# Reading a Nanobody Interface, One Replacement at a Time

The target is NinB protein, and the binder is a nanobody.

Target sequence: MEATIIKKDGKATMDKDFNFMLSLLRNGEYTLTIKRKTKPRTLDQNALMWMWFRCVGGALREFTGEAYWSTKEGVETIHDLYCKKFLTKMVITPKGERTELARGTKGLSTMEMSHFLDAVKTDIMTEYGIQLPLPTDQYYSAFAAEYETKY

Starting nanobody, numbered sequentially along its chain: QVQLQESGGGLVQAGGSLRLSCTVSGRTSIIFDMGWFRQAAGKGREFVAAMRSIDGSTYHTDSVKGRFTISKDSAKNTMYLQMNSLKPEDTAVYYCAHVFLISPPSSDFVAFNWGQGTQVTVSS

The two are predicted to dock like this:
């Protein structure tokens, strides 16, 4: 169970009645965790991206029999491949040479990340037939919990 | 796991023809694109041809365009490389592989899951 605490001008309020929440519990010991709330609950694009690349890594591991694809290094390889596929731009080096540079995802705006994720989703699901957990799926939280990581 | 086996290599005279086969074994619902690569003695592995699984689109490197044809027989789970008008510079070990197609016509095919290779030797 969860509740939001808002502390303003030294006063705290909750969006739910705490004593009522306690009344719903069975007898036993519980851990109470209070942590700072981040930005409003929206899709965490970075977490979603890495979860999808872990799904691809799992599919590649099953396909090849190579454990590499499910490791951190393997998933980062998949990330870099998709950056090369969808985030490449033309740049001119200090010596005046024209070259292609794949961008990383860390500098993307929310809109740029949304477009990248749409392209990645289409490629994975349509081109390769690999299933991805989508935020709109009935069982999304079960899939997300399986792939939850530190981003 | 999915495995690849090449066959059909051998010795052939310049101007001759050869057909390579790549048989896919193992079970999967996942479908990756496939291609042919080659490695001449003392050189790196280079792209020859690829085919997209979803629509059958084909891609060939310039040096083999018009001479080599990639095809598949889905019933036999086999990909082919028909090589016509062979030249001594076509001499190499030929590999089939699964690929990530990264925005053709770019040379950025990322190959994975290789076969063992089959030798093709073209004598003058």
């Amino acid at each position: 169970m969860e509740a939001t605490i808002i502390k303003k001008d030294g006063k705290a309020t909750m969006d739910k009645d705490f004593n009522f929440m306690l009344s719903l519990l069975r007898n036993g010991e519980y851990t109470l965790t209070i942590k700072r709330k981040t930005k409003p609950r929206t899709l965490d694009q970075n977490a979603l991206m890495w979860m999808w690349f872990r799904c691809v890594g799992g599919a590649l591991r099953e396909f090849t029999g190579e454990a590499y694809w499910s490791t951190k290094e393997g998933v980062e390889t998949i990330h870099d491949l998709y950056c090369k596929k969808f985030l490449t731009k033309m740049v001119i080096t200090p010596k005046g040479e024209r070259t292609e540079l794949a961008r990383g995802t860390k500098g993307l705006s929310t809109m740029e990340m949304s477009h990248f994720l749409d392209a990645v989703k289409t490629d994975i699901m349509t081109e390769y037939g690999i299933q991805l957990p989508l935020p709109t799926d009935q069982y999304y939280s079960a899939f997300a919990a399986e792939y939850e990581t530190k981003y | 796991q999915v495995q690849l086996q090449e066959s059909g290599g051998g010795l052939v005279q310049a101007g001759g023809s050869l057909r390579l086969s790549c048989t896919v074994s193992g079970r999967t619902s996942i479908i990756f694109d496939m291609g042919w690569f080659r490695q001449a003695a003392g050189k790196g592995r280079e792209f020859v041809a690829a085919m997209r699984s979803i629509d059958g689109s084909t891609y060939h490197t310039d040096s083999v365009k018009g001479r080599f044809t990639i095809s598949k027989d889905s019933a036999k789970n086999t990909m082919y490389l028909q090589m016509n008008s062979l030249k001594p510079e076509d001499t190499a070990v030929y590999y089939c592989a699964h690929v990530f197609l990264i925005s053709p016509p770019s040379s950025d095919f990322v190959a994975f899951n290789w076969g063992q290779g089959t030798q093709v030797t073209v004598s003058s």

Every structure here, and every effect on binding, is a computed estimate that no experiment has yet tested.

Round 1. The replacements were S103D/F112Y, both in CDR3. S103 had no steady contact with the target, while F112 packed against the target's L60, F63 and T64. The variant is predicted to bind far worse, so the template stayed as it was. The model found no placement it could trust, leaving no contacts to compare. One possible reason is that tyrosine brought a polar hydroxyl to a largely hydrophobic spot, but the pair doesn't separate the two changes.

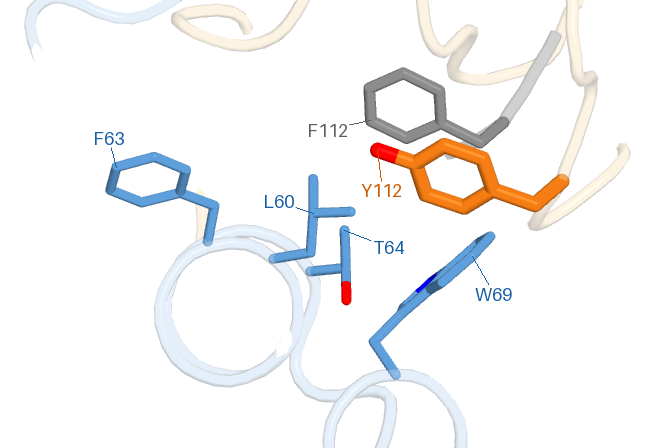
F112Y in close-up, with the old side chain gray, the new one orange and the target's L60, F63, T64 and W69 blue. Each close-up shows one of several predicted models, with close polar atoms joined by dashes; the text counts only contacts that most of the models share.

Round 2. L101W/S103F put two large aromatic side chains into CDR3. L101 had met the target through its backbone, which hydrogen-bonded to K85; S103 touched nothing steadily. The double variant is a far poorer predicted binder, and the template was kept. No reliable pose emerged. Added bulk may have been hard to fit beside the target, though either residue could be responsible.

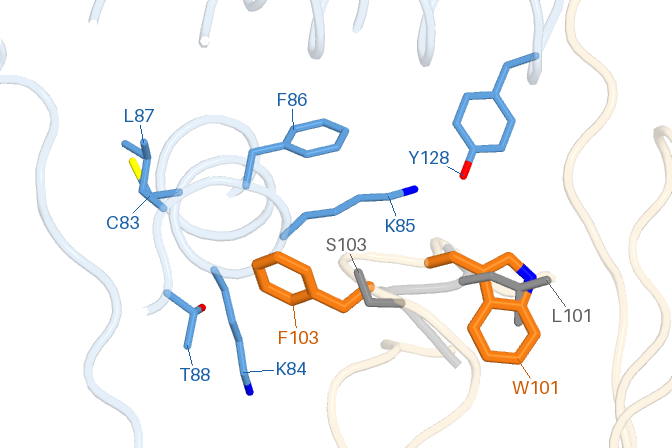
L101W/S103F laid onto the earlier design's pose, near the target's K84, K85, F86 and Y128.

Round 3. I31V/F32D changed neighbors in CDR1. I31 shared a backbone-to-backbone hydrogen bond with the target's Y128, and F32 lay against the target's L60, F63 and Y128. The prediction was much weaker binding, and the template didn't change. The modelled complex lacked a dependable arrangement. Aspartate's negative charge probably suited that hydrophobic and aromatic patch badly, although I31V was not tested separately here.

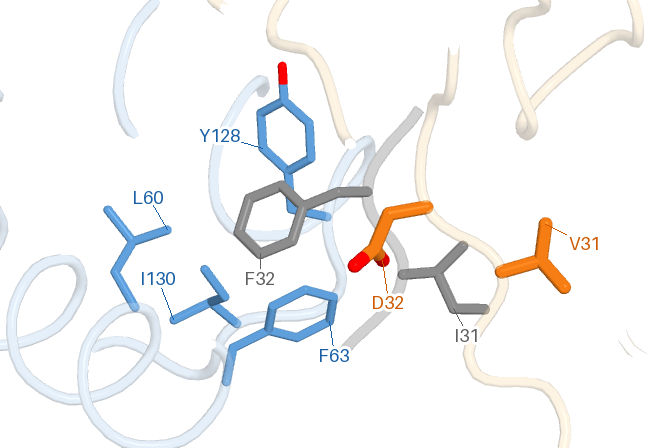
I31V/F32D laid onto the earlier design's pose, with the target's L60, F63, Y128 and I130.

Round 4. L101H was a single replacement in CDR3, at the position whose backbone hydrogen-bonded to the target's K85. It is predicted to bind better, and H101 was carried into the template. The backbone hydrogen bond to K85 remained, and the binder's P105 now packed against the target's E100. The histidine side chain itself made no recorded contact, so the contacts don't fully explain the gain.

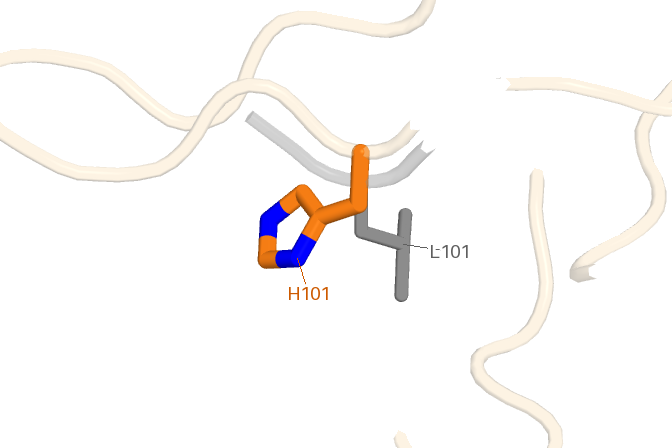
L101H in close-up, where no target residue is near enough to be drawn.

Round 5. I102L exchanged one aliphatic side chain in CDR3 for another of equal size. I102 had packed against the target's K84 and K85. The new version is predicted to bind far worse, and isoleucine stayed in the template. No trustworthy pose was produced. Since size and polarity hardly changed, the different branching of leucine may be what mattered.

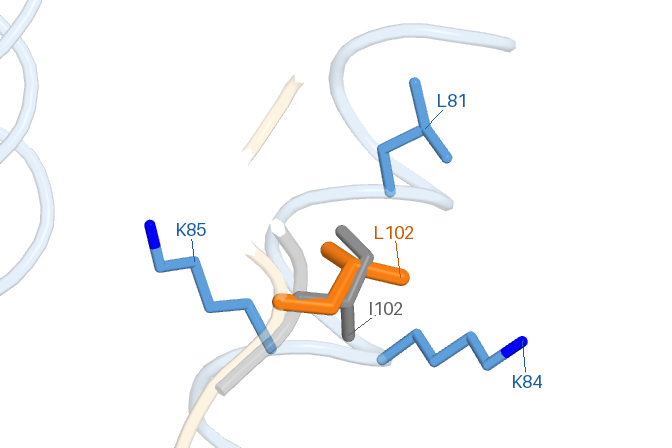
I102L in close-up with the target's L81, K84 and K85.

Round 6. F32I, in CDR1, replaced an aromatic ring with a smaller aliphatic side chain. The phenylalanine had rested on the target's L60, F63 and Y128. Predicted binding fell sharply, so F32 was retained. The model could not place the variant with confidence. Losing the ring's broad surface is a plausible cause in this template.

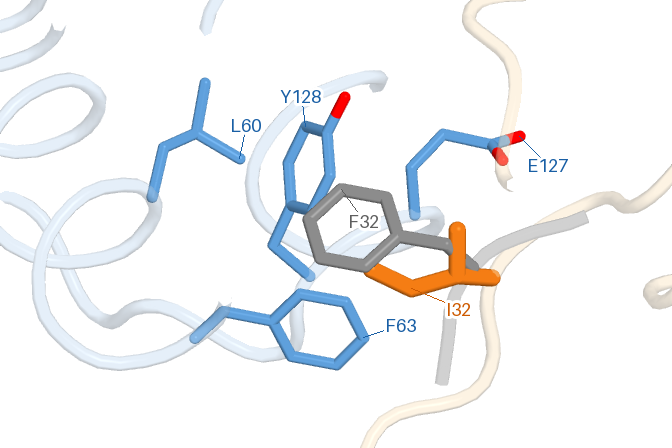
F32I in close-up with the target's L60, F63, E127 and Y128.

Round 7. I102S returned to the CDR3 position that packed against the target's K84 and K85, this time with a small, polar side chain. The result was a far poorer predicted binder, and the template kept I102. Its pose was too uncertain to read. Serine offers little hydrophobic surface to lie along the lysines, which may account for the loss.

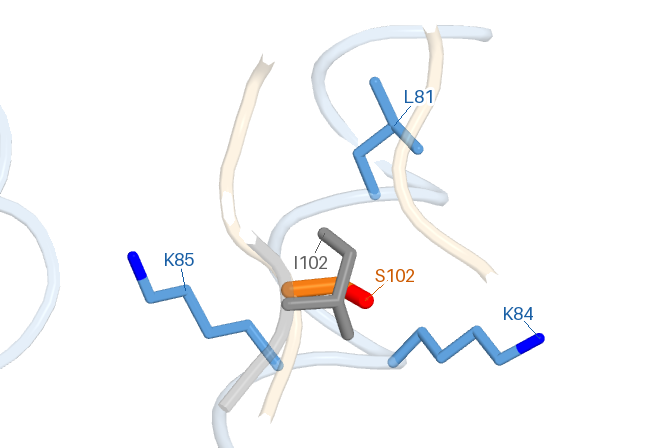
I102S in close-up with the target's L81, K84 and K85.

Round 8. T28M/F32I altered two CDR1 residues. T28 had packed against the target's F63, and F32 against L60, F63 and Y128. The combination is predicted to bind far worse; neither change entered the template. Again there was no secure pose. F32I had done just as badly alone, so this pair says little about T28M beyond its failure to rescue the partner.

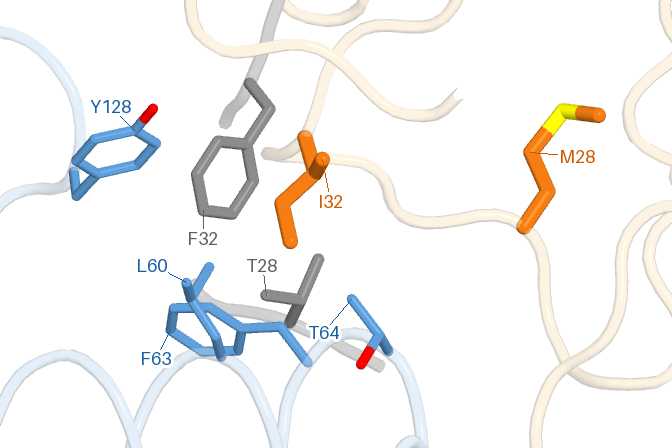
T28M/F32I in close-up with the target's L60, F63, T64 and Y128.

Round 9. T28M/I102L joined a CDR1 change to one in CDR3. T28 sat against the target's F63, and I102 against the target's K84 and K85. The model expected much weaker binding, and the template was unchanged. It gave no firm placement. I102L alone had met the same fate, so the effect of methionine at 28 remained unresolved.

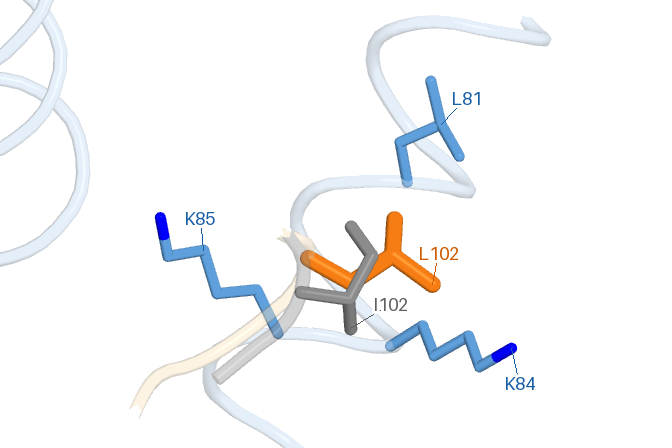
I102L laid onto the earlier design's pose, with the target's L81, K84 and K85.

Round 10. I54S/F112L made one CDR2 residue smaller and more polar, and turned a CDR3 aromatic into an aliphatic. I54 had packed against the target's R26; F112 had covered the target's L60, F63, T64 and W69. The pair is a better predicted binder, and both replacements joined the template. L112 packed against W69 and its backbone hydrogen-bonded to that residue, while S54 made only slight contact with the target. Elsewhere, the binder's R27 gained a salt bridge with the target's E62, but V2 lost its backbone hydrogen bond with F63. Leucine's smaller size may have allowed a closer fit, but the benefit can't be assigned to either change.

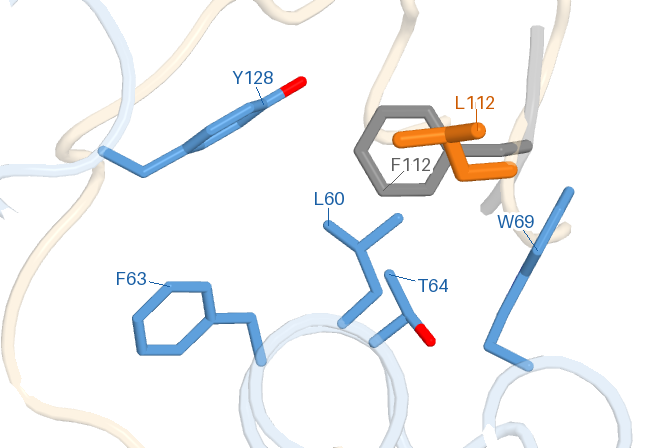
F112L in close-up with the target's L60, F63, T64, W69 and Y128.

Round 11. F100I removed an aromatic ring from CDR3. F100 had packed against the target's L81, Y82 and K85. Binding is predicted to be far worse, and the template held on to F100. No credible pose was available. The likely loss is the flat aromatic surface that had met this mixed patch.

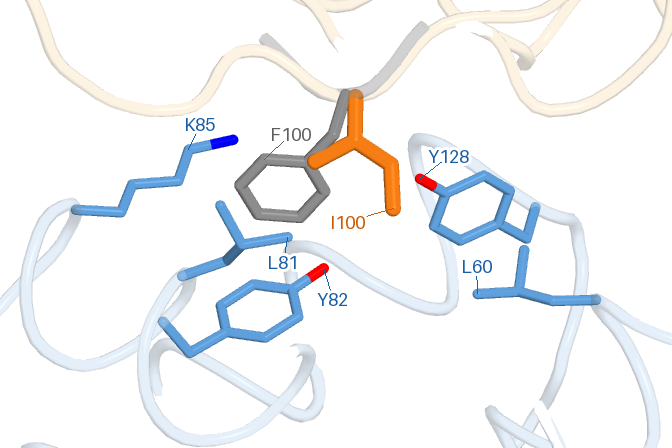
F100I in close-up with the target's L60, L81, Y82, K85 and Y128.

Round 12. R52K/F100W paired a CDR2 change that kept the positive charge with a larger aromatic in CDR3. R52 formed a salt bridge with the target's E127, and F100 touched the target's L81, Y82 and K85. The variant is predicted to bind far worse, leaving the template intact. Here a pose was found, but it had shifted. K52 kept the salt bridge, and W100 reached L60, I78, L81, Y82 and Y128, while R27's salt bridge with E62 and L112's backbone hydrogen bond to W69 disappeared. Tryptophan's extra size may have forced the shift, though the pair leaves that open.

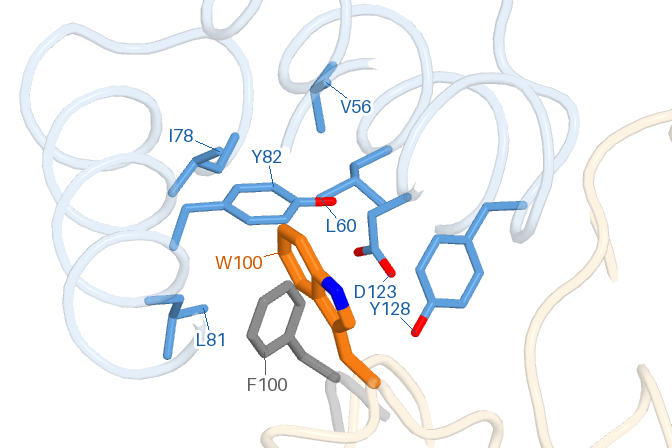
F100W in close-up with the target's V56, L60, I78, L81, Y82, D123 and Y128.

Round 13. F100L tested another aliphatic side chain where phenylalanine packed against the target's L81, Y82 and K85. It is a much poorer predicted binder, and F100 stayed in the template. The model offered no dependable pose. Leucine is hydrophobic, so hydrophobicity alone seems insufficient here; the aromatic ring probably matters.

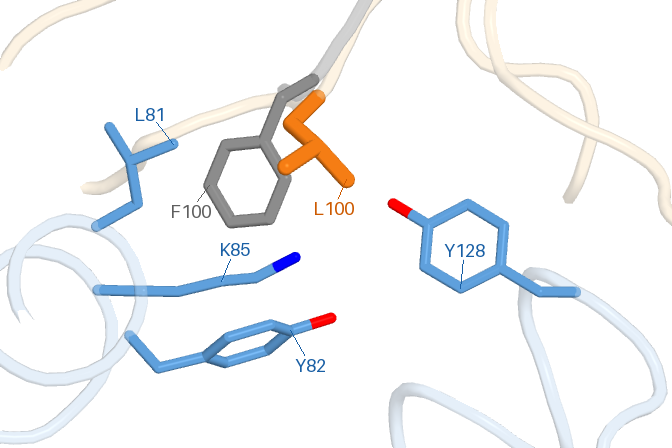
F100L in close-up with the target's L81, Y82, K85 and Y128.

Round 14. I31V/S103D changed CDR1 and CDR3 together. In this template I31 had no steady target contact, and S103 only grazed the target's K85. Predicted binding was essentially unchanged, and the template was not updated. V31 still lacked a steady contact, and D103 remained at the edge of K85. Aspartate's charge is opposite to lysine's, but so slight a contact may be too weak to help.

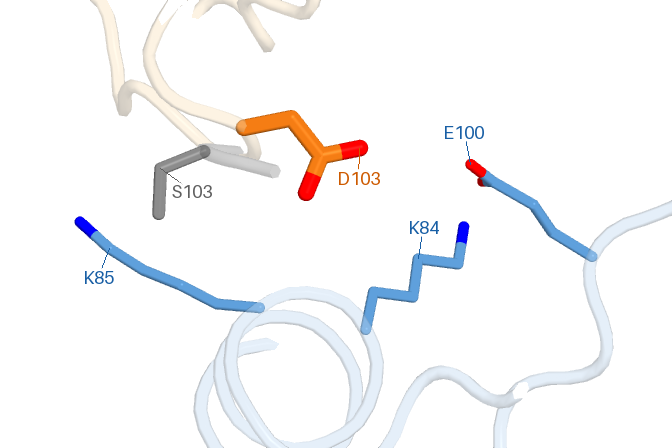
S103D in close-up with the target's K84, K85 and E100.

Round 15. S53G/L112I affected CDR2 and CDR3. S53 made no steady contact, whereas L112 packed against the target's W69 and hydrogen-bonded to it through its backbone. This version is predicted to bind far worse, so S53 and L112 remained. Its placement could not be trusted. Isoleucine's different shape may have disturbed the fit near W69, but S53G could also have contributed.

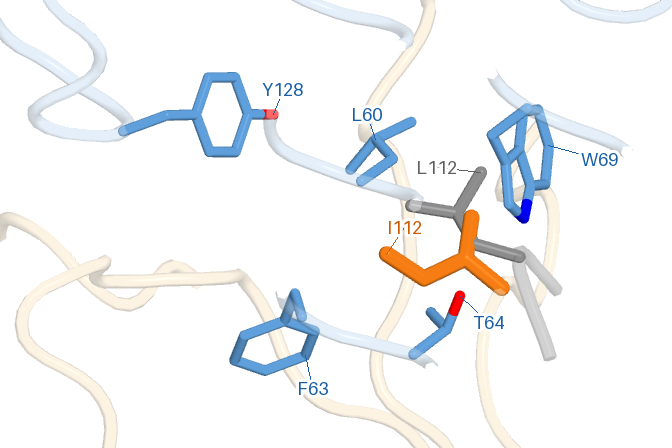
L112I in close-up with the target's L60, F63, T64, W69 and Y128.

Round 16. I31N/I102V placed a polar residue in CDR1 and a slightly smaller aliphatic in CDR3. I31 had no steady contact; I102 packed against the target's K84. The variant came out level with the template in predicted binding and was not carried forward. N31 stayed free of steady contacts, and V102 kept the packing on K84. Valine is close to isoleucine in size and shape, which fits the small effect.

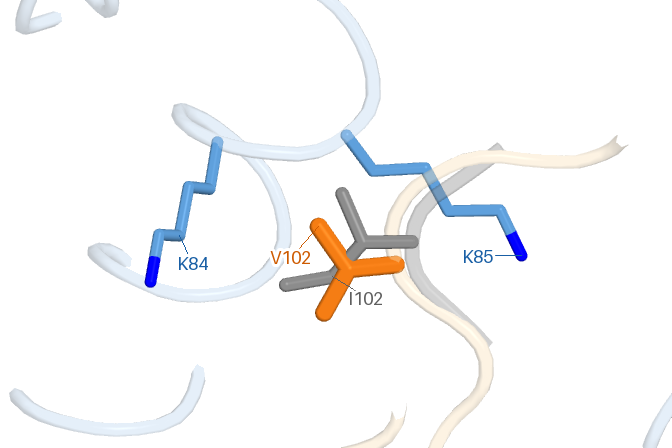
I102V in close-up with the target's K84 and K85.

Round 17. F32I/D33P changed adjacent CDR1 residues. F32 packed against the target's F63 and Y128, while D33 placed a negative charge near the target's E127, also negative. The pair is predicted to bind better, and both replacements entered the template. I32 kept the contacts with F63 and Y128, P33 packed against E127 and Y128, and the binder's S53 gained hydrogen bonds with E127 through both backbone and side chain. Removing like-charge repulsion is a reasonable explanation, but the two changes were not separated.

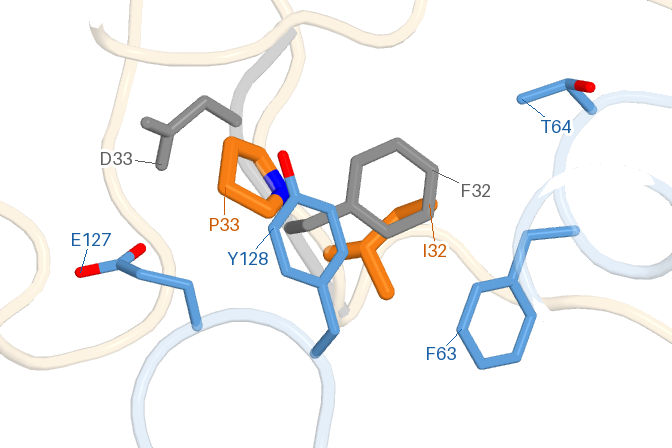
F32I/D33P in close-up with the target's F63, T64, E127 and Y128.

Round 18. S54T/L112Q added a methyl group in CDR2 and a polar side chain in CDR3. S54 packed against the target's T126 and hydrogen-bonded to E127; L112 packed against L60, T64, W69 and Y128, with a backbone hydrogen bond to W69. The double variant is predicted to bind far worse, and the template kept both residues. No reliable pose was found. Glutamine's polarity probably suited the hydrophobic part of this site poorly, though S54T may share the blame.

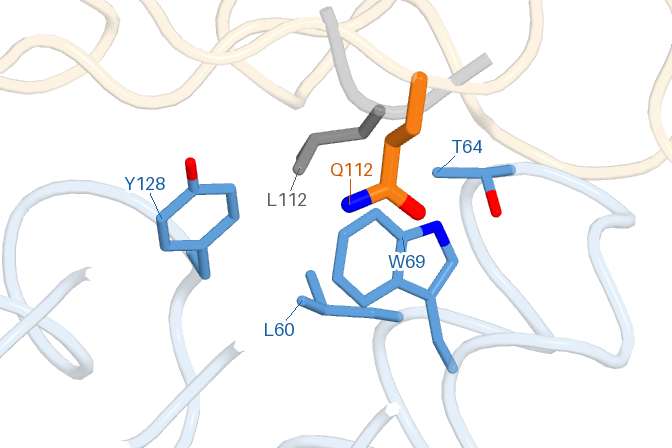
L112Q laid onto the earlier design's pose, with the target's L60, T64, W69 and Y128.

The best design overall was therefore the template from round 17, carrying L101H, I54S, F112L, F32I and D33P. It is predicted to bind far better than the starting nanobody, with a confidently modelled interface.

Final design: QVQLQESGGGLVQAGGSLRLSCTVSGRTSIIIPMGWFRQAAGKGREFVAAMRSSDGSTYHTDSVKGRFTISKDSAKNTMYLQMNSLKPEDTAVYYCAHVFHISPPSSDFVALNWGQGTQVTVSS

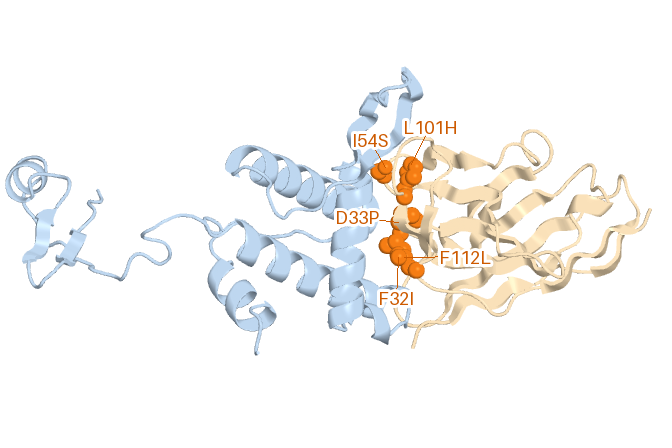
The whole final complex, with the target pale blue, the binder pale orange and the side chains that differ from the start shown as orange spheres.

What this target wants from a binder, as far as the predictions show, is a hydrophobic CDR3 surface supported by well-placed charges. Position 100 favors phenylalanine against the target's L81, Y82 and K85: isoleucine and leucine failed alone, and tryptophan failed alongside R52K. Position 102 favors isoleucine, with valine apparently tolerated; leucine and serine are best avoided. At 112, leucine served best, while tyrosine, isoleucine and glutamine failed only in pairs, so the case against each is less certain. Histidine at 101 is favored, for reasons the contacts leave unclear.

Around the target's acidic E127, the predictions favor arginine at 52, serine at 53 and 54, and no negative charge at 33. Position 32 needs a hydrophobic side chain, but isoleucine succeeded only beside P33 in a later template. Positions 31 and 103 appear to tolerate modest changes when they lack firm contacts, whereas T28M remains unresolved.